Target, a bacterial YdhG-like domain-containing protein: MNQSNFQIIFNQLRTFLKKHENELIVKTDSEATYYLDSERVFQKNNKPYFFGSVSIKKNYVSYYLMPVYVFPELLDHISPELKKRMQGKSCFNFKTNDEELFEELGELTDQSFERFKKEGMI

Starting design, a 74-residue minibinder: GKLTPIEVMIFGFQEILEYAPDEDEEEVLKIIDKMVDKLSKAKDEEEKQKLADELEEKLEKLVEELIEKRARRQ

Modelled complex:
Amino acid sequence: MNQSNFQIIFNQLRTFLKKHENELIVKTDSEATYYLDSERVFQKNNKPYFFGSVSIKKNYVSYYLMPVYVFPELLDHISPELKKRMQGKSCFNFKTNDEELFEELGELTDQSFERFKKEGMI
Amino acid sequence: GKLTPIEVMIFGFQEILEYAPDEDEEEVLKIIDKMVDKLSKAKDEEEKQKLADELEEKLEKLVEELIEKRARRQ
Repeated sequence: MNQSNFQIIFNQLRTFLKKHENELIVKTDSEATYYLDSERVFQKNNKPYFFGSVSIKKNYVSYYLMPVYVFPELLDHISPELKKRMQGKSCFNFKTNDEELFEELGELTDQSFERFKKEGMI
Repeated sequence: GKLTPIEVMIFGFQEILEYAPDEDEEEVLKIIDKMVDKLSKAKDEEEKQKLADELEEKLEKLVEELIEKRARRQ
């Protein structure tokens, strides 16, 4: 069973989100999920905008990043290898530790955070 | 409601993430991806807002179905 490997991957990916937590809201912080909201809310219902999360799933560790879903041009310069790990428009799935891809994802996370700030989503 | 096109995208994604079972998440997200593609192809802001309103209505129905499906698994 690869759950201990997934925990290693989760812990590394969590650090990329945690870097920005002081300007965001930690909604969930558990052994299997780290989930960040923005302080900005929908006027309609006062529910916060989702920013990003990382979760241990059955078959992989999934990393979600709302800014790339809304502003897909953030993906224009990511490597083909990182792009291959995408499921849909904003989810990256990992089964193995890949330090180079993780560093690239960390940079994308920083760019994503700054883009949401620029656009008033944070 | 009157969500902007960007807000509808955020709302749809995060509601699916909250209510879809992990095993169904990929399939349900594909439904919203198709509607997001329609938004990106809108010719002007008026059409984009009209499509966003249609997407919001569809999302509300989809989320209701996800909630009902989850309740029946209990």

The site on the target is a largely nonpolar patch formed by Phe42, Tyr49, Phe50, Tyr64, Met66, Tyr69 and Val70, bordered by Lys44, Lys47, Lys57 and Lys89. The binder lays its first helix across the patch, its second helix runs from target Lys57 to Lys89, and its third reaches target Lys44.

Every structure and every effect on binding described here comes from computation, not experiment. All edits are made to the binder, each time starting from the best design so far, called the incumbent.

## Design 1

Q: Should methionine in place of Ile6, glycine in place of Met9 and leucine in place of Ile10 be avoided as a set?

A: Yes, predicted binding drops sharply. Between them, the original residues cover much of the target's nonpolar patch, and all touch its Val70. The edited binder cannot be placed reliably, so no single edit can be blamed, though glycine both removes a side chain and tends to destabilize helices.

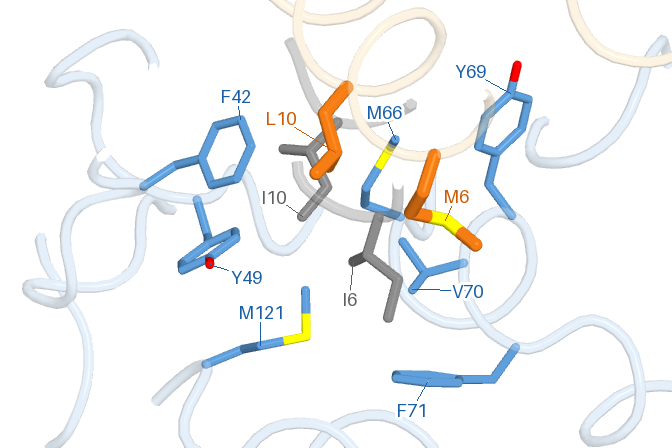
Leucine in place of Ile10 and methionine in place of Ile6, with old side chains gray, new ones orange and target residues, including Phe42 and Val70, blue. Here and below, any dashes link polar atoms that lie close in one sampled model; the text goes by what most predictions agree on, which may be fewer bonds.

## Design 2

Q: With glutamine in place of Leu17, is binding tightened or loosened?

A: Loosened, by the look of the prediction. Leu17, on the first helix, rests against target Phe50 and Tyr64, while glutamine only grazes them. A polar amide probably suits these rings less well.

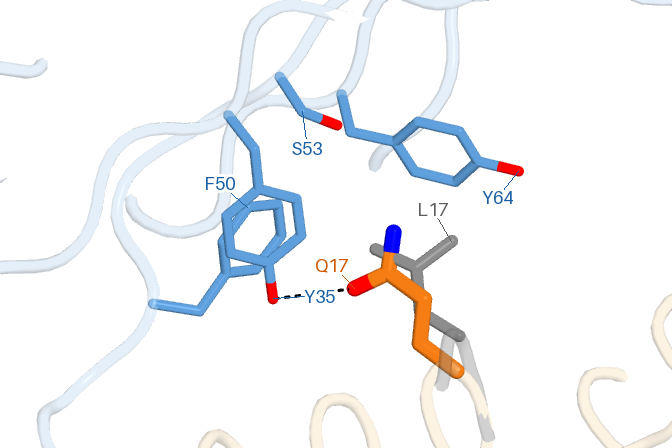
Glutamine in place of Leu17, near target Tyr35, Phe50 and Tyr64.

## Design 3

Q: Is aspartate in place of Ile6 expected to be affinity-enhancing or affinity-reducing?

A: Expected to be enhancing, and this becomes the incumbent. Aspartate keeps isoleucine's contacts with target Val70 and Met121 but loses Phe71, which does not explain the gain. One possibility is that its negative charge stabilizes the start of the first helix.

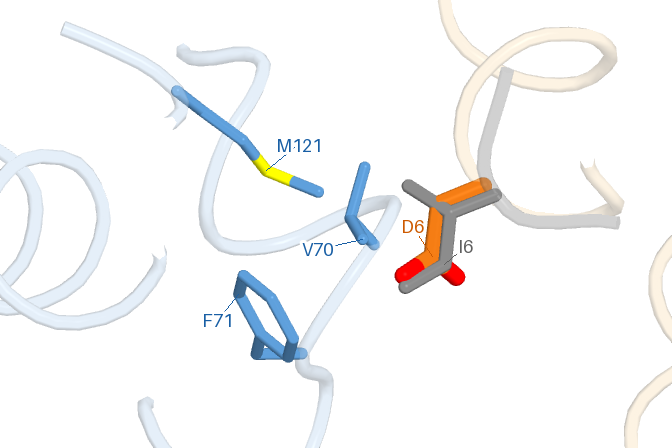
Aspartate in place of Ile6, near target Val70, Phe71 and Met121.

## Design 4

Q: Should leucine in place of Ile32 be avoided?

A: No, it boosts predicted binding and is carried forward. Isoleucine hardly reaches target Tyr69 from the second helix, whereas leucine settles against it, perhaps because it branches farther from the backbone. Binder Glu18 also gains a salt bridge to target Lys27.

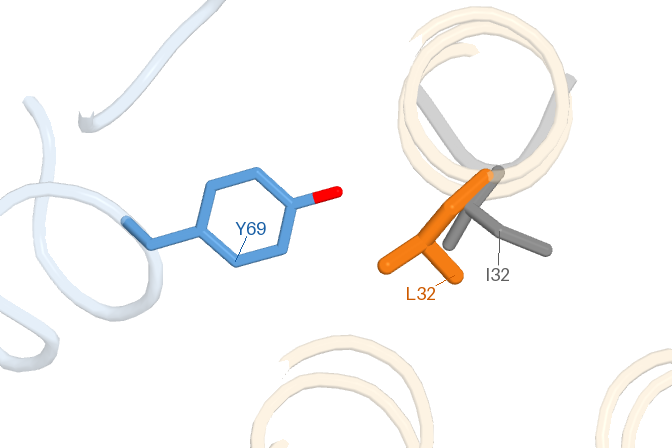
Leucine in place of Ile32, beside target Tyr69.

## Design 5

Q: With leucine in place of Met9, glutamate in place of Asp33 and aspartate in place of Glu60, is binding tightened or loosened?

A: Greatly loosened, as modelled. Leu9 still meets target Tyr69 and Val70, and Asp60 still pairs with target Lys44. Glu33, however, lacks aspartate's hydrogen bond to target Tyr69. That loss may matter, but the edits are not separated here.

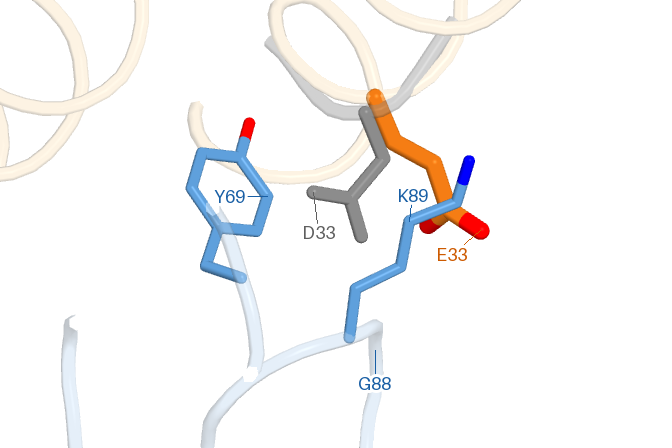
Glutamate in place of Asp33, near target Tyr69 and Lys89.

## Design 6

Q: Is alanine in place of Asp33 expected to enhance or reduce affinity?

A: Expected to reduce it greatly. Asp33 hydrogen-bonds to target Tyr69 and lies against Lys89, and alanine does neither. The salt bridge from binder Asp37 to that lysine also disappears, suggesting that Asp33 helps seat this stretch of the second helix.

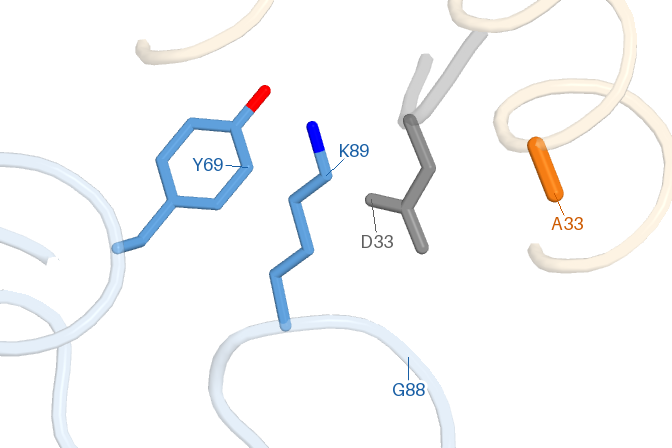
Alanine in place of Asp33, near target Tyr69 and Lys89.

## Design 7

Q: Should tryptophan in place of Met9 be avoided?

A: Yes, computed binding falls steeply. Both side chains touch target Tyr69 and Val70, but with tryptophan, binder Asp6 loses contact with target Met121. The bulky, rigid ring may fit poorly where flexible methionine can adapt.

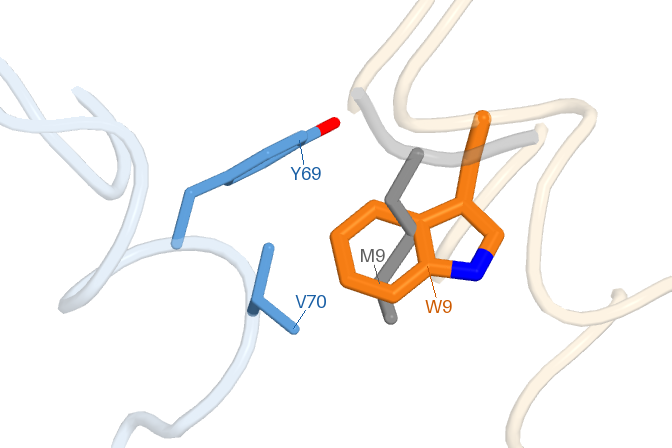
Tryptophan in place of Met9, beside target Tyr69 and Val70.

## Design 8

Q: With aspartate in place of Glu7, is binding tightened or loosened?

A: Much loosened, according to the prediction. Glu7, on the first helix, lies against target Phe42 and Tyr49 and hydrogen-bonds to the tyrosine. Aspartate keeps only the Phe42 contact. Since the charge is unchanged, the shorter reach is the likely problem.

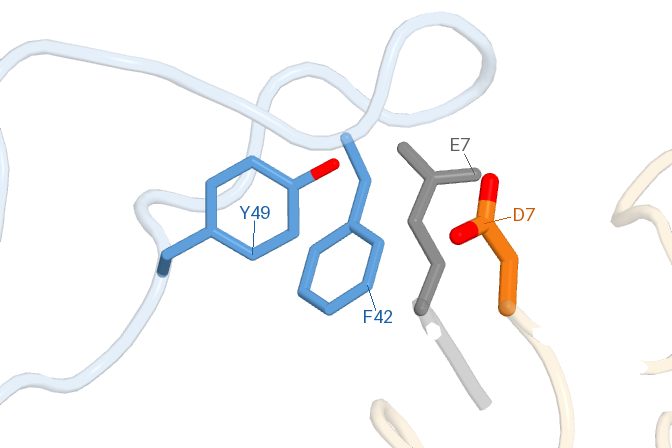
Aspartate in place of Glu7, near target Phe42 and Tyr49.

## Design 9

Q: Is tryptophan in place of Asp22 expected to be affinity-enhancing or affinity-reducing?

A: Expected to be strongly reducing. Asp22, on the second helix, forms a salt bridge with target Lys57, whereas tryptophan merely brushes neighbouring Lys58. Binder Glu25 also loses its packing against target Tyr64. This positively charged edge seems to prefer an acidic partner.

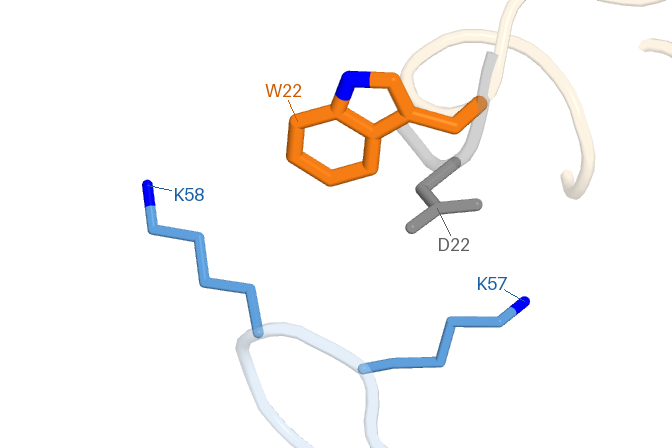
Tryptophan in place of Asp22, near target Lys57 and Lys58.

## Design 10

Q: Should phenylalanine in place of Leu3, alanine in place of Gln14 and glutamate in place of Asp22 be avoided as a set?

A: No, predicted binding improves, and all three join the incumbent. Phe3, in the opening loop, keeps leucine's contacts with target Phe42 and Lys44. Ala14 gives up glutamine's hydrogen bonds to the target backbone and its Phe42 contact but stays against target Phe50, which binder Ile10 now reaches too. Glu22 still touches target Lys57, trading the salt bridge for a hydrogen bond to the backbone of Lys58. No one edit can be credited.

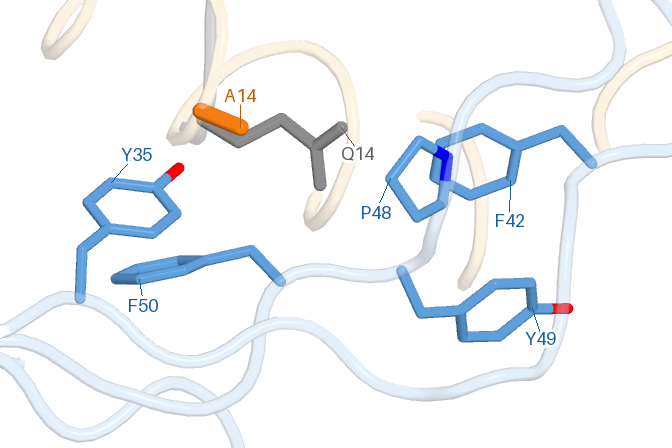
Alanine in place of Gln14, near target Phe42, Pro48 and Phe50.

## Design 11

Q: With threonine in place of Ile10, is binding tightened or loosened?

A: Severely loosened, by the look of the model. Ile10 sits at the heart of the site, touching target Phe42, Tyr49, Phe50, Met66 and Val70. Threonine retains only Phe42 and Met66, and is probably too small and polar to fill this space.

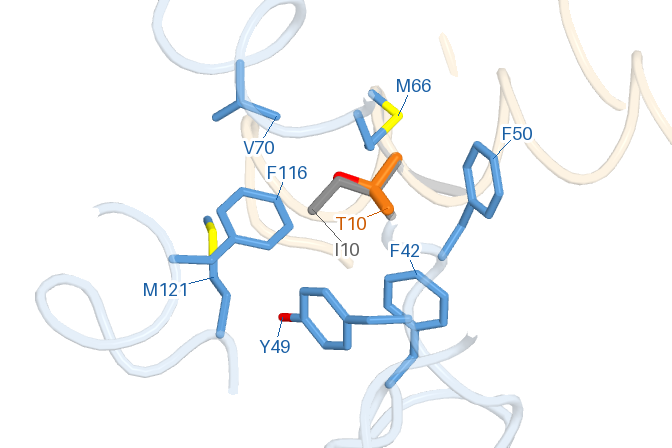
Threonine in place of Ile10, among target Phe42, Tyr49, Phe50, Met66 and Val70.

## Design 12

Q: Is glutamine in place of Phe13 expected to enhance or reduce affinity?

A: Expected to reduce it. From the first helix, Phe13 spans target Phe50, Tyr64, Met66, Tyr69 and Ser90. Glutamine gains a hydrogen bond to the serine but loses both tyrosines, apparently a poor exchange for broad aromatic packing.

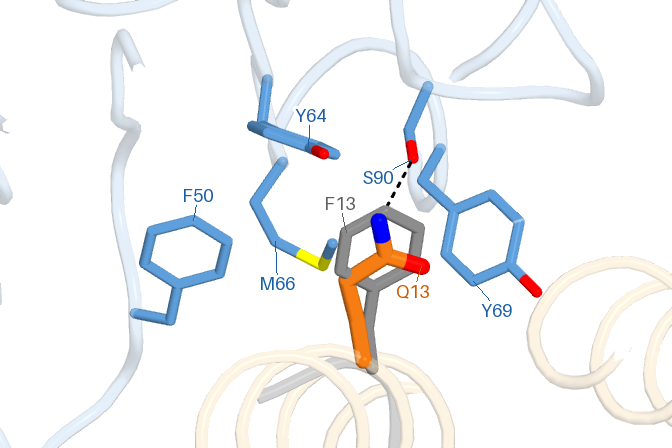
Glutamine in place of Phe13, among target Phe50, Tyr64, Met66, Tyr69 and Ser90.

## Design 13

Q: Should leucine in place of Glu26 be avoided?

A: Not necessarily; it is predicted to be about neutral, and the incumbent stays. Leucine keeps the contact with target Gln87 without glutamate's hydrogen bond, so that bond seems to add little.

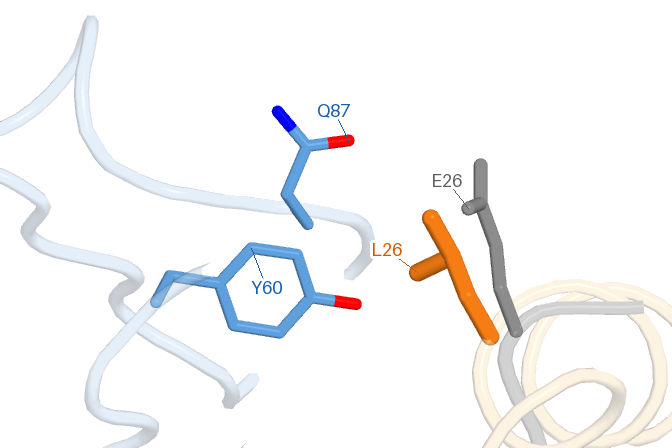
Leucine in place of Glu26, near target Tyr60 and Gln87.

## Design 14

Q: With alanine in place of Lys41, is binding tightened or loosened?

A: Seemingly neither, as computed, so the edit is not kept. Neither residue makes lasting contact with the target from this second-helix position, which probably explains the indifference.

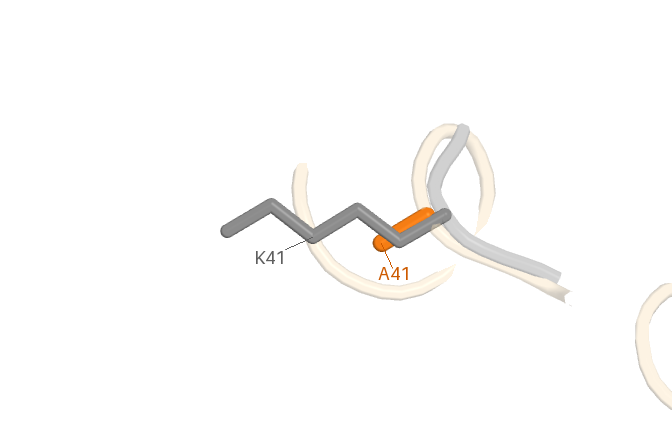
Alanine in place of Lys41, with no target residue close enough to draw.

## Design 15

Q: Is leucine in place of Glu7 expected to be affinity-enhancing or affinity-reducing?

A: Expected to be heavily reducing. The modelled complex is too uncertain to show new contacts. Still, leucine cannot make glutamate's hydrogen bond to target Tyr49, and together with the aspartate result this suggests a need for both length and a polar tip.

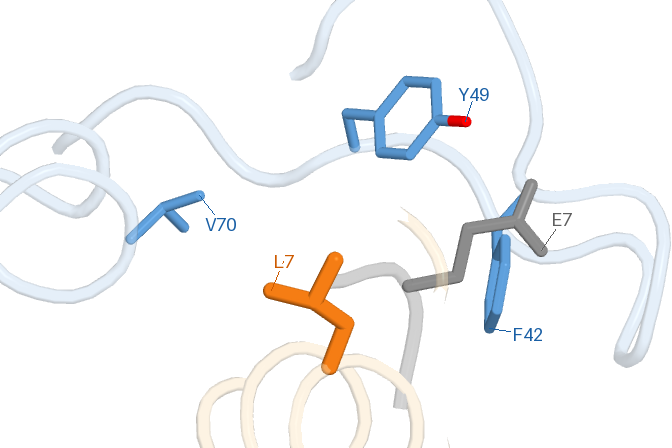
Leucine in place of Glu7, near target Phe42, Tyr49 and Val70.

## Design 16

Q: Should leucine in place of Asp6, asparagine in place of Leu17 and valine in place of Leu32 be avoided as a set?

A: Yes, predicted binding drops a long way. Leu6 touches target Val70 and Met121 as aspartate does, but Asn17 only skims target Phe50 and Tyr64, and Val32 scarcely reaches target Tyr69. The thinner packing echoes glutamine at 17 and isoleucine at 32, though each edit's share is unknown.

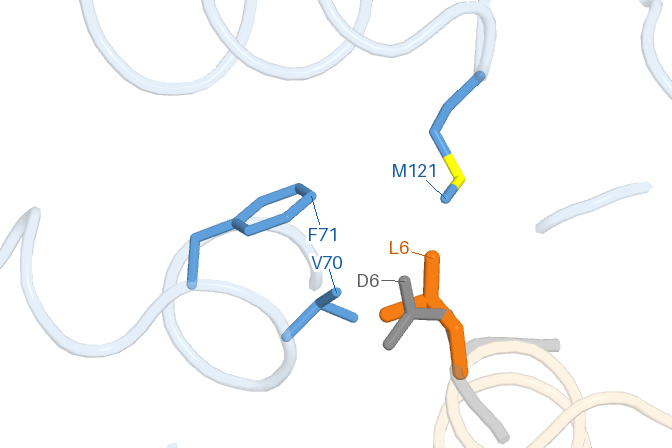
Leucine in place of Asp6, near target Val70, Phe71 and Met121.

## Design 17

Q: With tyrosine in place of Phe11, is binding tightened or loosened?

A: Seemingly neither in the prediction, and the incumbent stands. Either ring rests on target Phe42, and the added hydroxyl appears neither to help nor to obstruct.

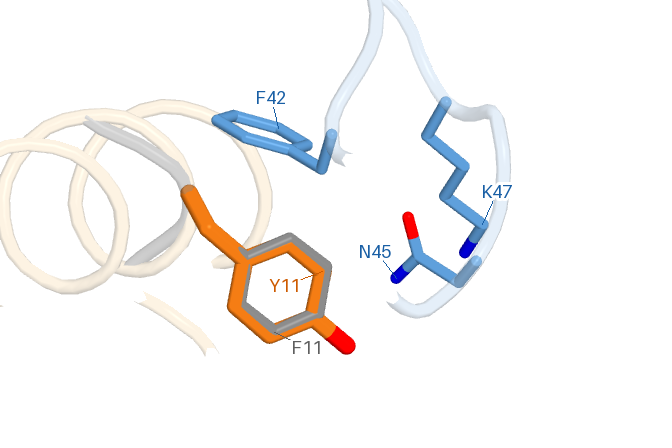
Tyrosine in place of Phe11, near target Phe42, Asn45 and Lys47.

## Design 18

Q: Are glutamate in place of Phe3, leucine in place of Glu26 and proline in place of Glu56 together expected to enhance or reduce affinity?

A: Expected to reduce it sharply. Target Lys44 loses both its contact with binder position 3 and its salt bridge to binder Glu56, and proline may also distort the third helix. Leu26 is about neutral alone, so suspicion falls on the other two edits.

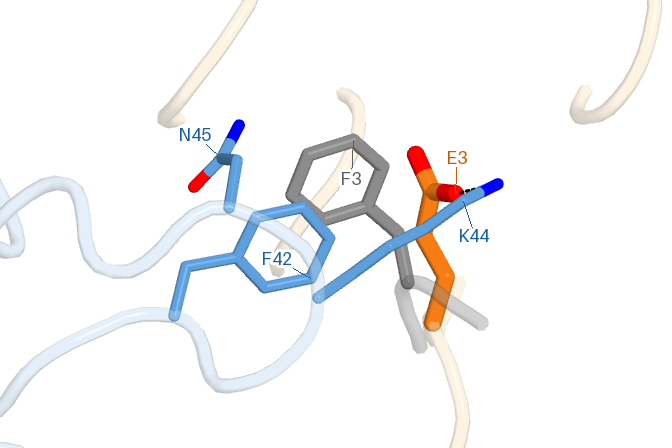
Glutamate in place of Phe3, near target Phe42, Lys44 and Asn45.

## Design 19

Q: Should leucine in place of Phe11, glutamate in place of Val36 and aspartate in place of Glu56 be avoided as a set?

A: Yes, modelled binding is far weaker. Leu11 keeps the contact with target Phe42, and Glu36 adds hydrogen bonds to target Ser90 and the Lys89 backbone. However, Asp56 no longer holds target Lys44, and binder Phe13 loses target Tyr69. These losses may outweigh the new bonds, though no edit is isolated.

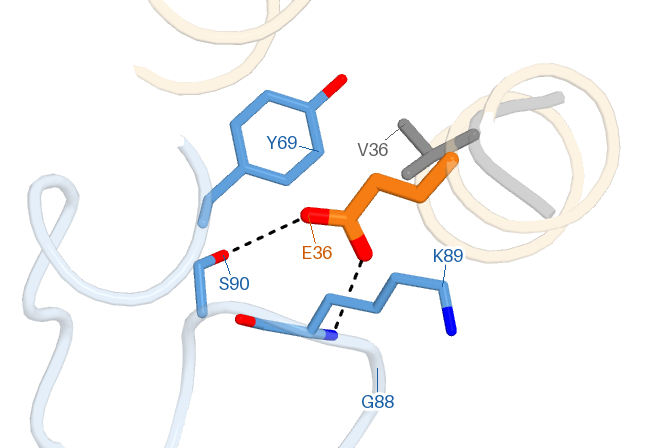
Glutamate in place of Val36, near target Tyr69, Lys89 and Ser90, with the old binder laid onto the new pose.

## The resulting binder

The best overall is design 10: GKFTPDEVMIFGFAEILEYAPEEDEEEVLKILDKMVDKLSKAKDEEEKQKLADELEEKLEKLVEELIEKRARRQ

It carries Phe3, Asp6, Ala14, Glu22 and Leu32, and is predicted to bind far better than the starting design, with a confidently modelled interface.

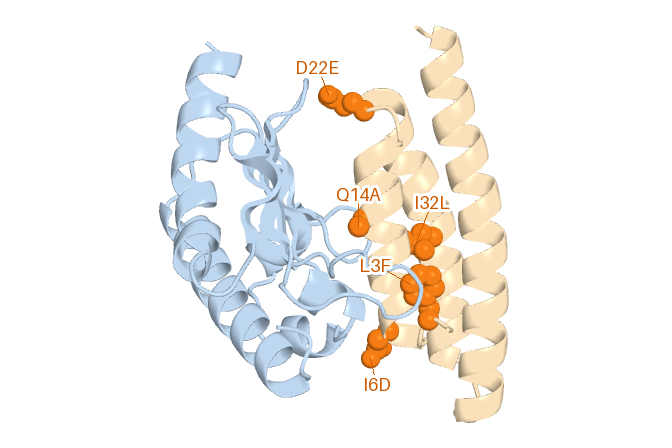
The whole final complex, with the target pale blue, the binder pale orange and side chains that differ from the start as orange spheres.

## What this target wants

The predictions favor a nonpolar face on the binder's first helix, with Ile10 in the centre, Phe13 across the target's aromatic rings and Leu17 against target Phe50 and Tyr64. Polar replacements fare worse at all three. On the same helix, methionine is preferred to tryptophan at 9, aspartate to isoleucine at 6, and either phenylalanine or tyrosine serves at 11. On the second helix, leucine at 32 is favored for reaching target Tyr69.

Around this core, the predictions favor acids that reach specific partners: binder Glu7 to target Tyr49, binder Asp33 to target Tyr69, and binder position 22 to target Lys57. Support for binder Phe3, Ala14 and Glu56 comes only from combined edits, while binder positions 26 and 41 tolerate the substitutions tried. The changes to avoid, as modelled, are shortening Glu7, stripping the acid from positions 7, 22 or 33, and trading central nonpolar packing for a polar side chain, even one that adds a hydrogen bond.